Biochemist: This site on a tail protein from a viral metagenome poses a mixed chemical problem. Aromatic and aliphatic side chains lie among acidic groups and a histidine, so a partner must cover greasy surface without stranding polar atoms. We start from a 66-residue minibinder.

Target: MSDWTDTAKRLAAHPRFAWLDGMAVAVGSSSVRLSSVSATAFNRDGLDAPEYPCLTDWATVGVLLGMLHDAAPGMCFDEPDPHAYRCRAGMGSIAFTGVGRWPGTAVALVLLRVWGDAG

Starting binder: MIIREDDYIVKIEPVEEDGRTRPEVDYFKRDPDGGYRMLFRIRAASEEEALAVADGFLRVARRLRR

A model of the two together, with the target as the first chain:
Amino acid sequence: MSDWTDTAKRLAAHPRFAWLDGMAVAVGSSSVRLSSVSATAFNRDGLDAPEYPCLTDWATVGVLLGMLHDAAPGMCFDEPDPHAYRCRAGMGSIAFTGVGRWPGTAVALVLLRVWGDAG
Amino acid sequence: MIIREDDYIVKIEPVEEDGRTRPEVDYFKRDPDGGYRMLFRIRAASEEEALAVADGFLRVARRLRR
Repeated sequence: MSDWTDTAKRLAAHPRFAWLDGMAVAVGSSSVRLSSVSATAFNRDGLDAPEYPCLTDWATVGVLLGMLHDAAPGMCFDEPDPHAYRCRAGMGSIAFTGVGRWPGTAVALVLLRVWGDAG
Repeated sequence: MIIREDDYIVKIEPVEEDGRTRPEVDYFKRDPDGGYRMLFRIRAASEEEALAVADGFLRVARRLRR
């Protein structure tokens, strides 16, 4: 079973993570599309409920890919087998690979590696 | 299909892979000298998903001002 929510929580807790409009926020068993007003509020104080990005939402995946490209150009993303998403990004001579059943999981794992252990 | 925004070009084309047709999404950025550099490629399950990914990426591109 995929544990994309655990990865999503790690991503949301990372100091370099920022909410951007267009991302879907997982709230309980549902999700909400962020406006720029909502994203600004979440970046300030994270209101009301446990919130993390919906890693199964393709628009959210697009935003994360944009963040990854900004941090580490020279990346790729594909689904070599059904429900086996793969993301790779390079930093100089080092390459990071993330895999997961969900597209956002693969991207988030690489993004966490690129951003590092920030605490 | 081609989506243009500022210096970014997103190209979405169907491709065949093991008897399965999937949209391939290529992301390009225009260089100052007039050429285009491929940034990355994805394969989506449907055109609808491919468009959603492109929209998300372009929102970041707008925010970062390239």

Structural biologist: Every structure and binding effect here is computed, and none is measured. The starting binder lays its helix against the target's helical stretch from W58 to D70, while its fourth strand reaches target L65, H69, M75 and F77. Binder arginines pair with the target's D21 and E79.

Biochemist: The first trial changes V60->Q in the binder's helix. What happens?

Structural biologist: Predicted affinity falls. Valine rests against target V63 and G66; glutamine keeps G66 but trades V63 for L20. Although binder F57 gains packing on target G62, a polar amide probably suits this nonpolar patch less well than a compact hydrocarbon. The starting design remains the running best.

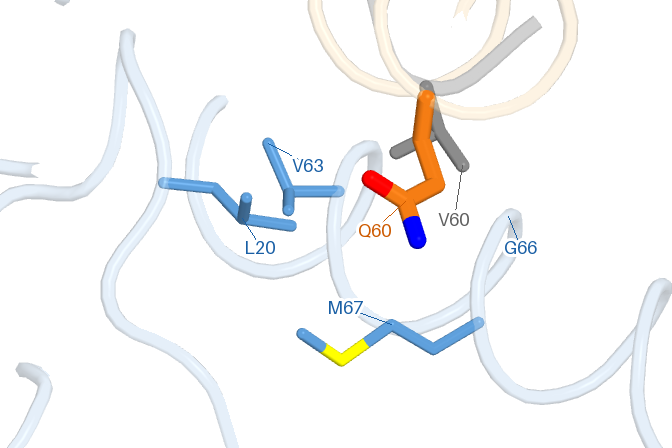
Binder V60->Q near target L20, V63, G66 and M67, with the old side chain gray, the new one orange and target residues blue. In every panel, a dashed line is a polar contact in that particular model; only those that persist from model to model count as bonds in the text.

Biochemist: What about E49->M together with G56->I, both in the helix?

Structural biologist: The pair is expected to reduce affinity sharply and is dropped. Originally, E49 hydrogen-bonds to and lies against target W58, while G56 just grazes target A59, G62 and V63. The variant has no reliable predicted placement, so its contacts are unknown. Isoleucine might crowd the helices apart, but the two changes cannot be separated.

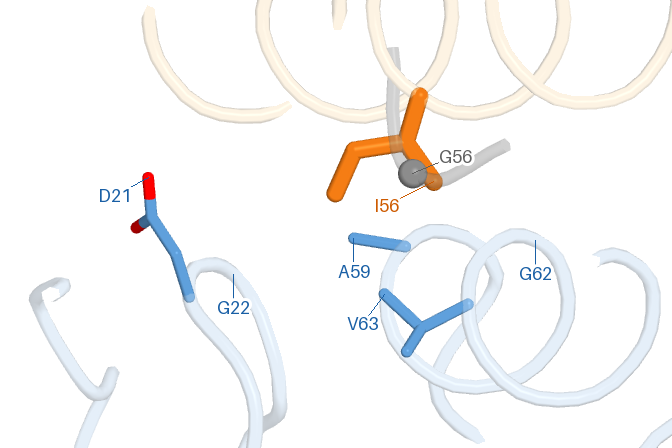
Binder G56->I with target D21, G22, A59, G62 and V63.

Biochemist: Next come I42->Q in the fourth strand and A44->L in the following loop.

Structural biologist: Predicted affinity rises, and both enter the running best. Glutamine retains isoleucine's contact with target F77, and leucine reaches target W58, where alanine had no consistent contact. Binder Y8 also picks up packing and a hydrogen bond with target H69, while E49 loses its bond to W58. Covering the indole with leucine is plausibly useful, though neither change is tested alone.

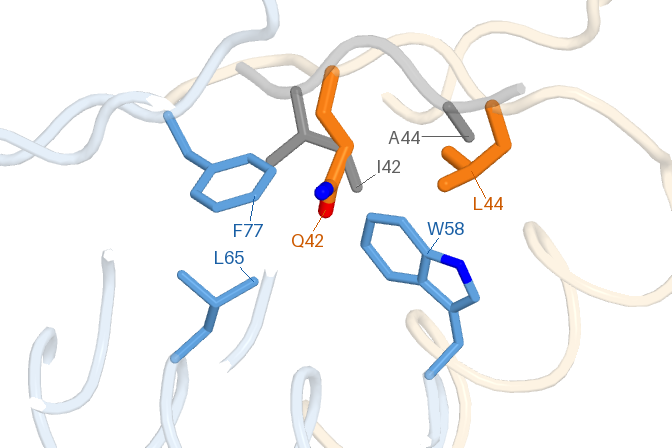
Binder I42->Q and A44->L with target W58, L65 and F77.

Biochemist: How does Y8->L, in the second strand, fare?

Structural biologist: Predicted affinity holds steady. Tyrosine's hydrogen bond and packing with target H69 give way to a glancing touch from leucine. That suggests the bond is dispensable in this setting. The running best keeps tyrosine.

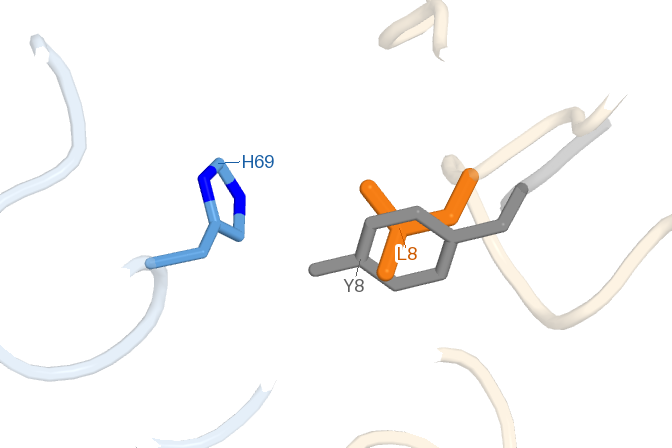
Binder Y8->L beside target H69.

Biochemist: And V53->F, back in the helix?

Structural biologist: This is expected to enhance affinity, and it is carried forward. Valine in the running best touches target W58, V61 and G62; phenylalanine keeps these and extends to L65. The larger ring appears to fill this nonpolar hollow more completely. Binder Q42 also gains packing on W58 and a hydrogen bond to target E79, and F57 settles against G62, while A52 leaves W58 and R59 leaves target G22.

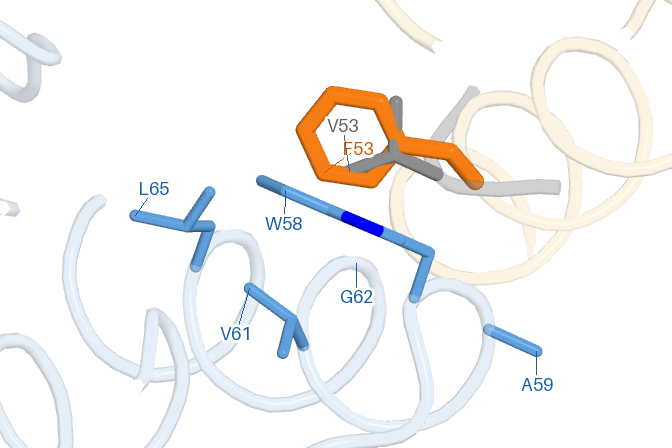
Binder V53->F with target W58, A59, V61, G62 and L65.

Biochemist: What does G56->A do on its own?

Structural biologist: It lowers predicted affinity, so glycine stays. The new methyl presses on target A59 and G62, which glycine only skims. But binder A52 loses its contact with A59, and F57 loses its backbone hydrogen bond with G62. I infer that the helices approach too closely to welcome a side chain here, which also fits the earlier isoleucine variant.

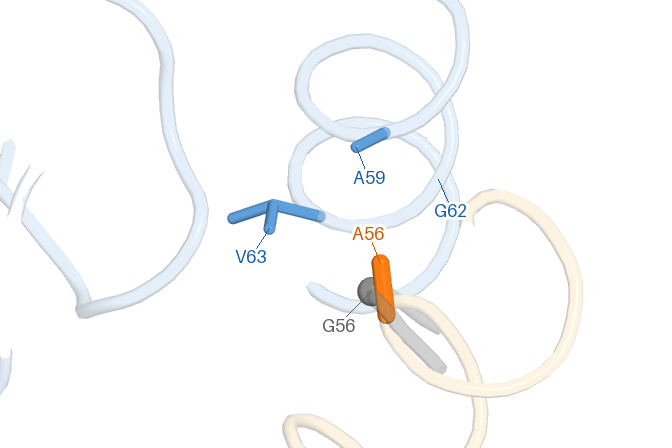
Binder G56->A facing target A59, G62 and V63.

Biochemist: Suppose we combine L39->H in the fourth strand with R63->I in the helix.

Structural biologist: Predicted affinity is essentially unchanged, and neither is kept. Leucine lies against target H69, whereas histidine moves to target G74, hydrogen-bonds to the M75 backbone and makes a backbone-to-backbone bond with F77. Isoleucine gives up arginine's contact with target L20. Binder Y27 takes over hydrogen bonding to H69 from Y8, and F57 reaches M75. The gains and losses may simply cancel.

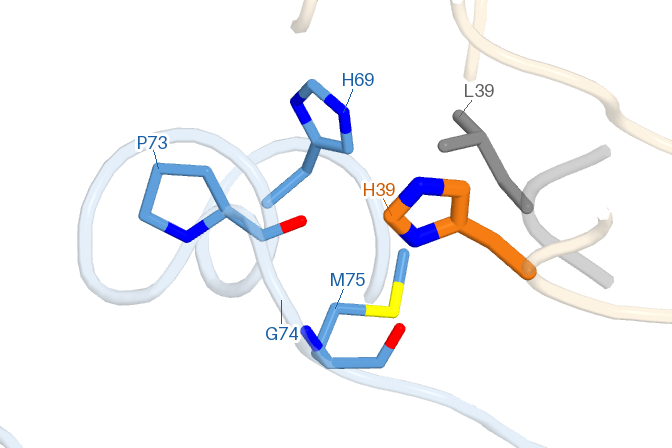
Binder L39->H with target H69, P73, G74 and M75.

Biochemist: What follows from L44->K in the loop?

Structural biologist: A large fall in predicted affinity, so leucine remains. Both side chains lie against target W58, but with lysine, binder F40 loses contact with target F77 and Q42 loses its hydrogen bond to E79. A charged, flexible chain is probably a poorer cover for this indole and may unsettle the adjoining strand.

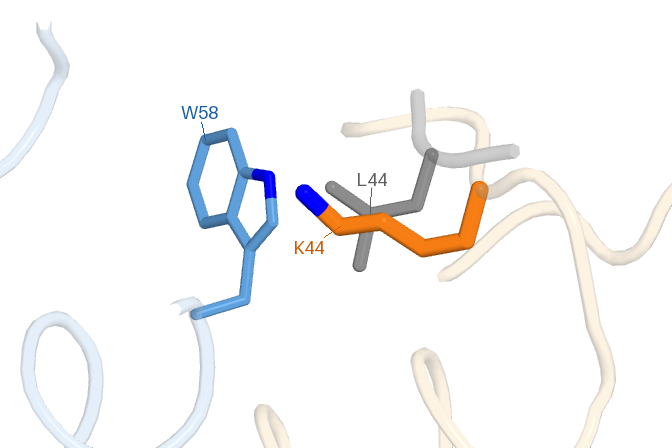
Binder L44->K beside target W58.

Biochemist: Now consider R41->M, within that strand.

Structural biologist: No appreciable shift in affinity is predicted. Arginine and methionine each only brush target F77, so the charge here seems to matter little to the interface. The running best retains arginine.

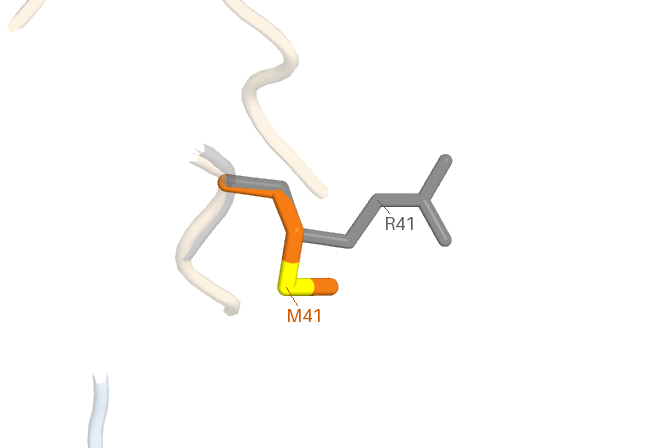
Binder R41->M, with no target residue near enough to draw.

Biochemist: This trial pairs Y8->L with L64->Y, near the end of the helix.

Structural biologist: Together they are expected to reduce affinity and are set aside. Leucine at 8 touches target H69 without tyrosine's hydrogen bond, and tyrosine at 64 contacts target D70 just as leucine does. Binder K29 gains a hydrogen bond to H69, but L39 loses its packing there, and F57 loses its packing on G62. The earlier neutral result for Y8->L casts suspicion on L64->Y, although that comparison predates F53 and cannot settle it.

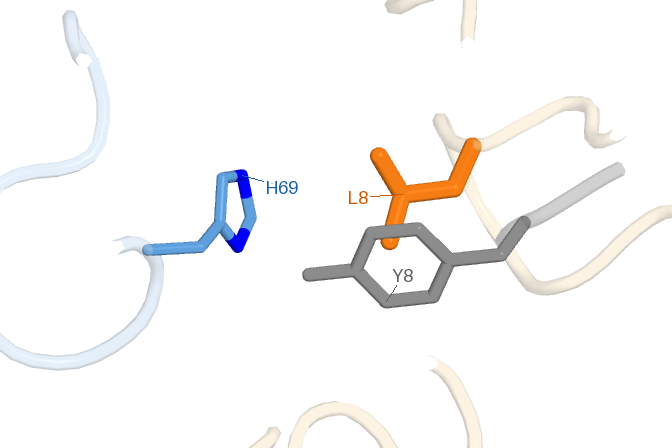
Binder Y8->L next to target H69.

Biochemist: What is the effect of F40->M in the fourth strand?

Structural biologist: Predicted affinity falls steeply, and phenylalanine stays. Its ring spans target L65, M75 and F77, while methionine holds only F77. Binder L39 also slips off target H69. Being hydrophobic is apparently insufficient: a broad, rigid ring can bridge this cluster in a way the slender thioether does not.

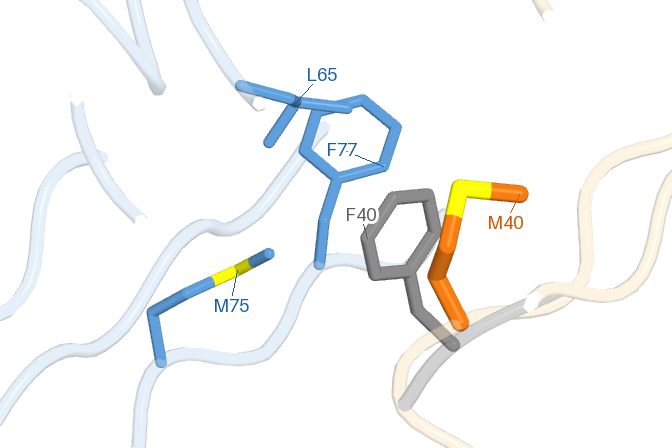
Binder F40->M with target L65, M75 and F77.

Biochemist: And if the helix takes R59->W?

Structural biologist: That is expected to reduce affinity greatly, so arginine is retained. It lies against target D21, forms a salt bridge with it and hydrogen-bonds to its backbone. Tryptophan still touches and hydrogen-bonds to D21, but cannot pair with its charge, and binder R63 loses target L20. The missing positive charge is the likeliest cause, perhaps compounded by the ring's bulk.

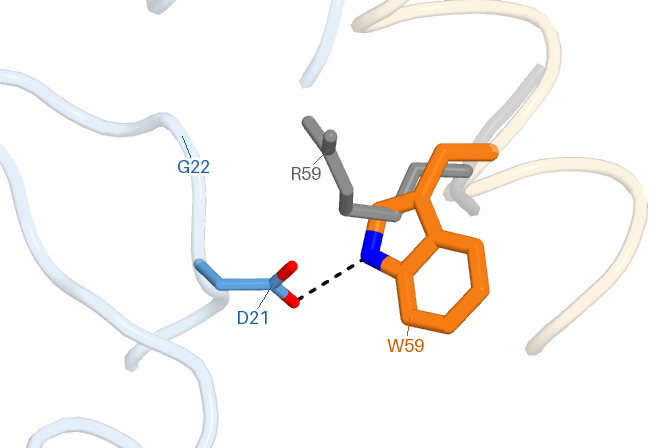
Binder R59->W with target D21 and G22.

Biochemist: How about F53->R?

Structural biologist: Predicted affinity drops heavily, and the running best keeps phenylalanine. The ring nestles among target W58, V61, G62 and L65, but the arginine variant yields no trustworthy arrangement of the complex. Burying a charge in a hollow that accepts valine and prefers phenylalanine would presumably be costly.

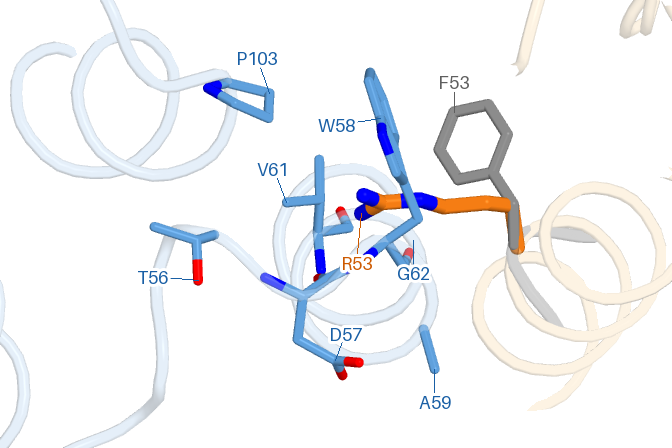
Binder F53->R, laid onto the earlier design's pose, with target T56, D57, W58, A59, V61, G62 and P103.

Biochemist: What does the helix change A61->I bring?

Structural biologist: A rise in predicted affinity, and it joins the running best. Alanine has no persistent target contact, and isoleucine only just reaches target H69. So little contact does not explain the gain. Better packing within the binder is possible, but that is conjecture.

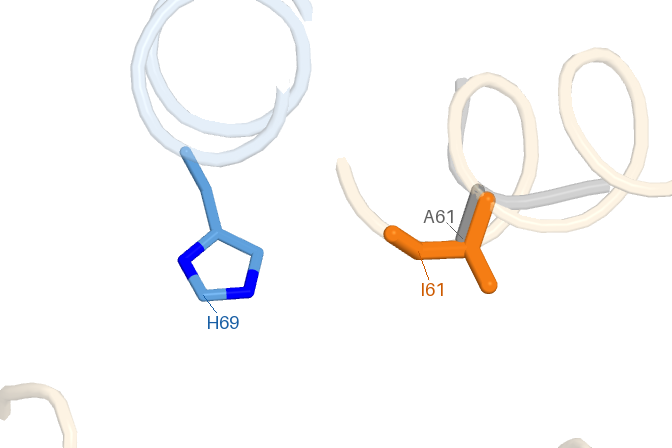
Binder A61->I near target H69.

Biochemist: Take S46->T in the loop with E49->D in the helix.

Structural biologist: Predicted affinity stays about level, and neither is adopted. Serine and threonine both stay clear of the target, while aspartate preserves glutamate's contact with target W58. Binder Q42 regains packing on target F77, and R59 loses its hydrogen bond to the D21 backbone. These conservative changes seem tolerated as a pair.

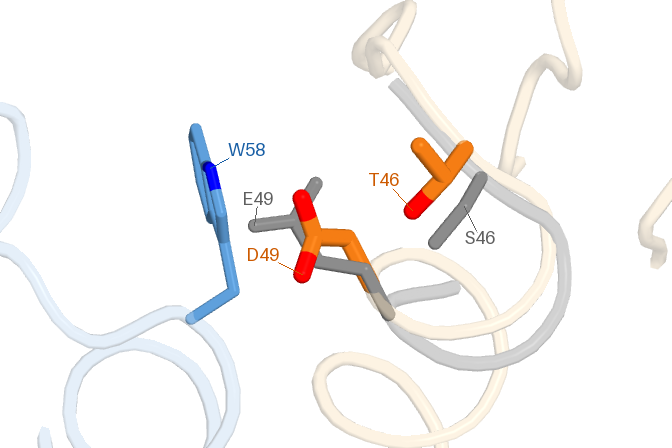
Binder E49->D and S46->T with target W58.

Biochemist: What happens with Y8->F?

Structural biologist: It is expected to reduce affinity, so tyrosine remains. Phenylalanine keeps the packing on target H69 but lacks the hydrogen-bonding hydroxyl, and binder K29 now touches H69 too. Blaming the lost bond is tempting, yet leucine also lacks it and is neutral in an earlier design. The contacts leave this difference unexplained.

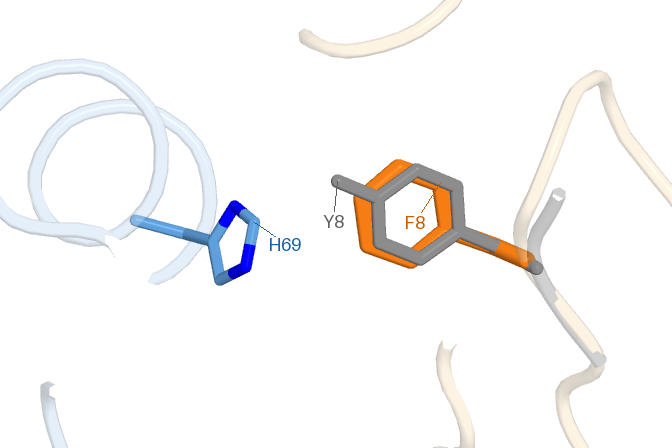
Binder Y8->F beside target H69.

Biochemist: And K11->R with E17->D, both in the second strand?

Structural biologist: Predicted affinity hardly moves, and neither is carried forward. Neither position has a lasting target contact before or after, and both keep their charge, so the interface probably notices little.

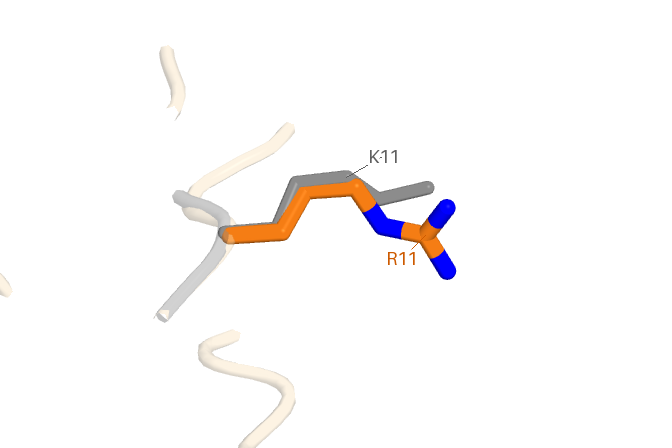
Binder K11->R, with no target residue close enough to show.

Biochemist: Which design comes out best overall?

Structural biologist: The one carrying I42->Q, A44->L, V53->F and A61->I. Its predicted affinity is far above the starting design's, and its interface is modelled with confidence.

Final binder: MIIREDDYIVKIEPVEEDGRTRPEVDYFKRDPDGGYRMLFRQRLASEEEALAFADGFLRVIRRLRR

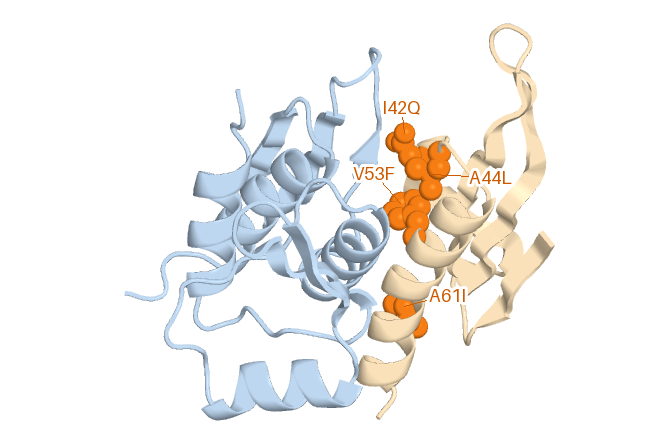
The whole final complex, with the target pale blue, the binder pale orange and side chains that differ from the start as orange spheres.

Biochemist: So what does this target want from a binder?

Structural biologist: The predictions favor a nonpolar core with polar partners at its edge. They prefer binder F53 among target W58, V61, G62 and L65, and F40 across target L65, M75 and F77. Leucine at binder 44 suits W58, and compact V60 suits target V63, G66 and M67. Glycine at 56 seems to let the helices meet, with binder F57 lying along the target helix, though F57 itself is never varied.

At the edge, they favor binder R59 against target D21 and retain Q42 near target E79 and Y8 at target H69. Isoleucine at binder 61 is preferred over alanine for unclear reasons. They argue against positive charge at binder 44 or 53, glutamine at 60, added bulk at 56, phenylalanine at 8, methionine in place of the ring at 40, and tryptophan in place of the salt-bridging arginine at 59.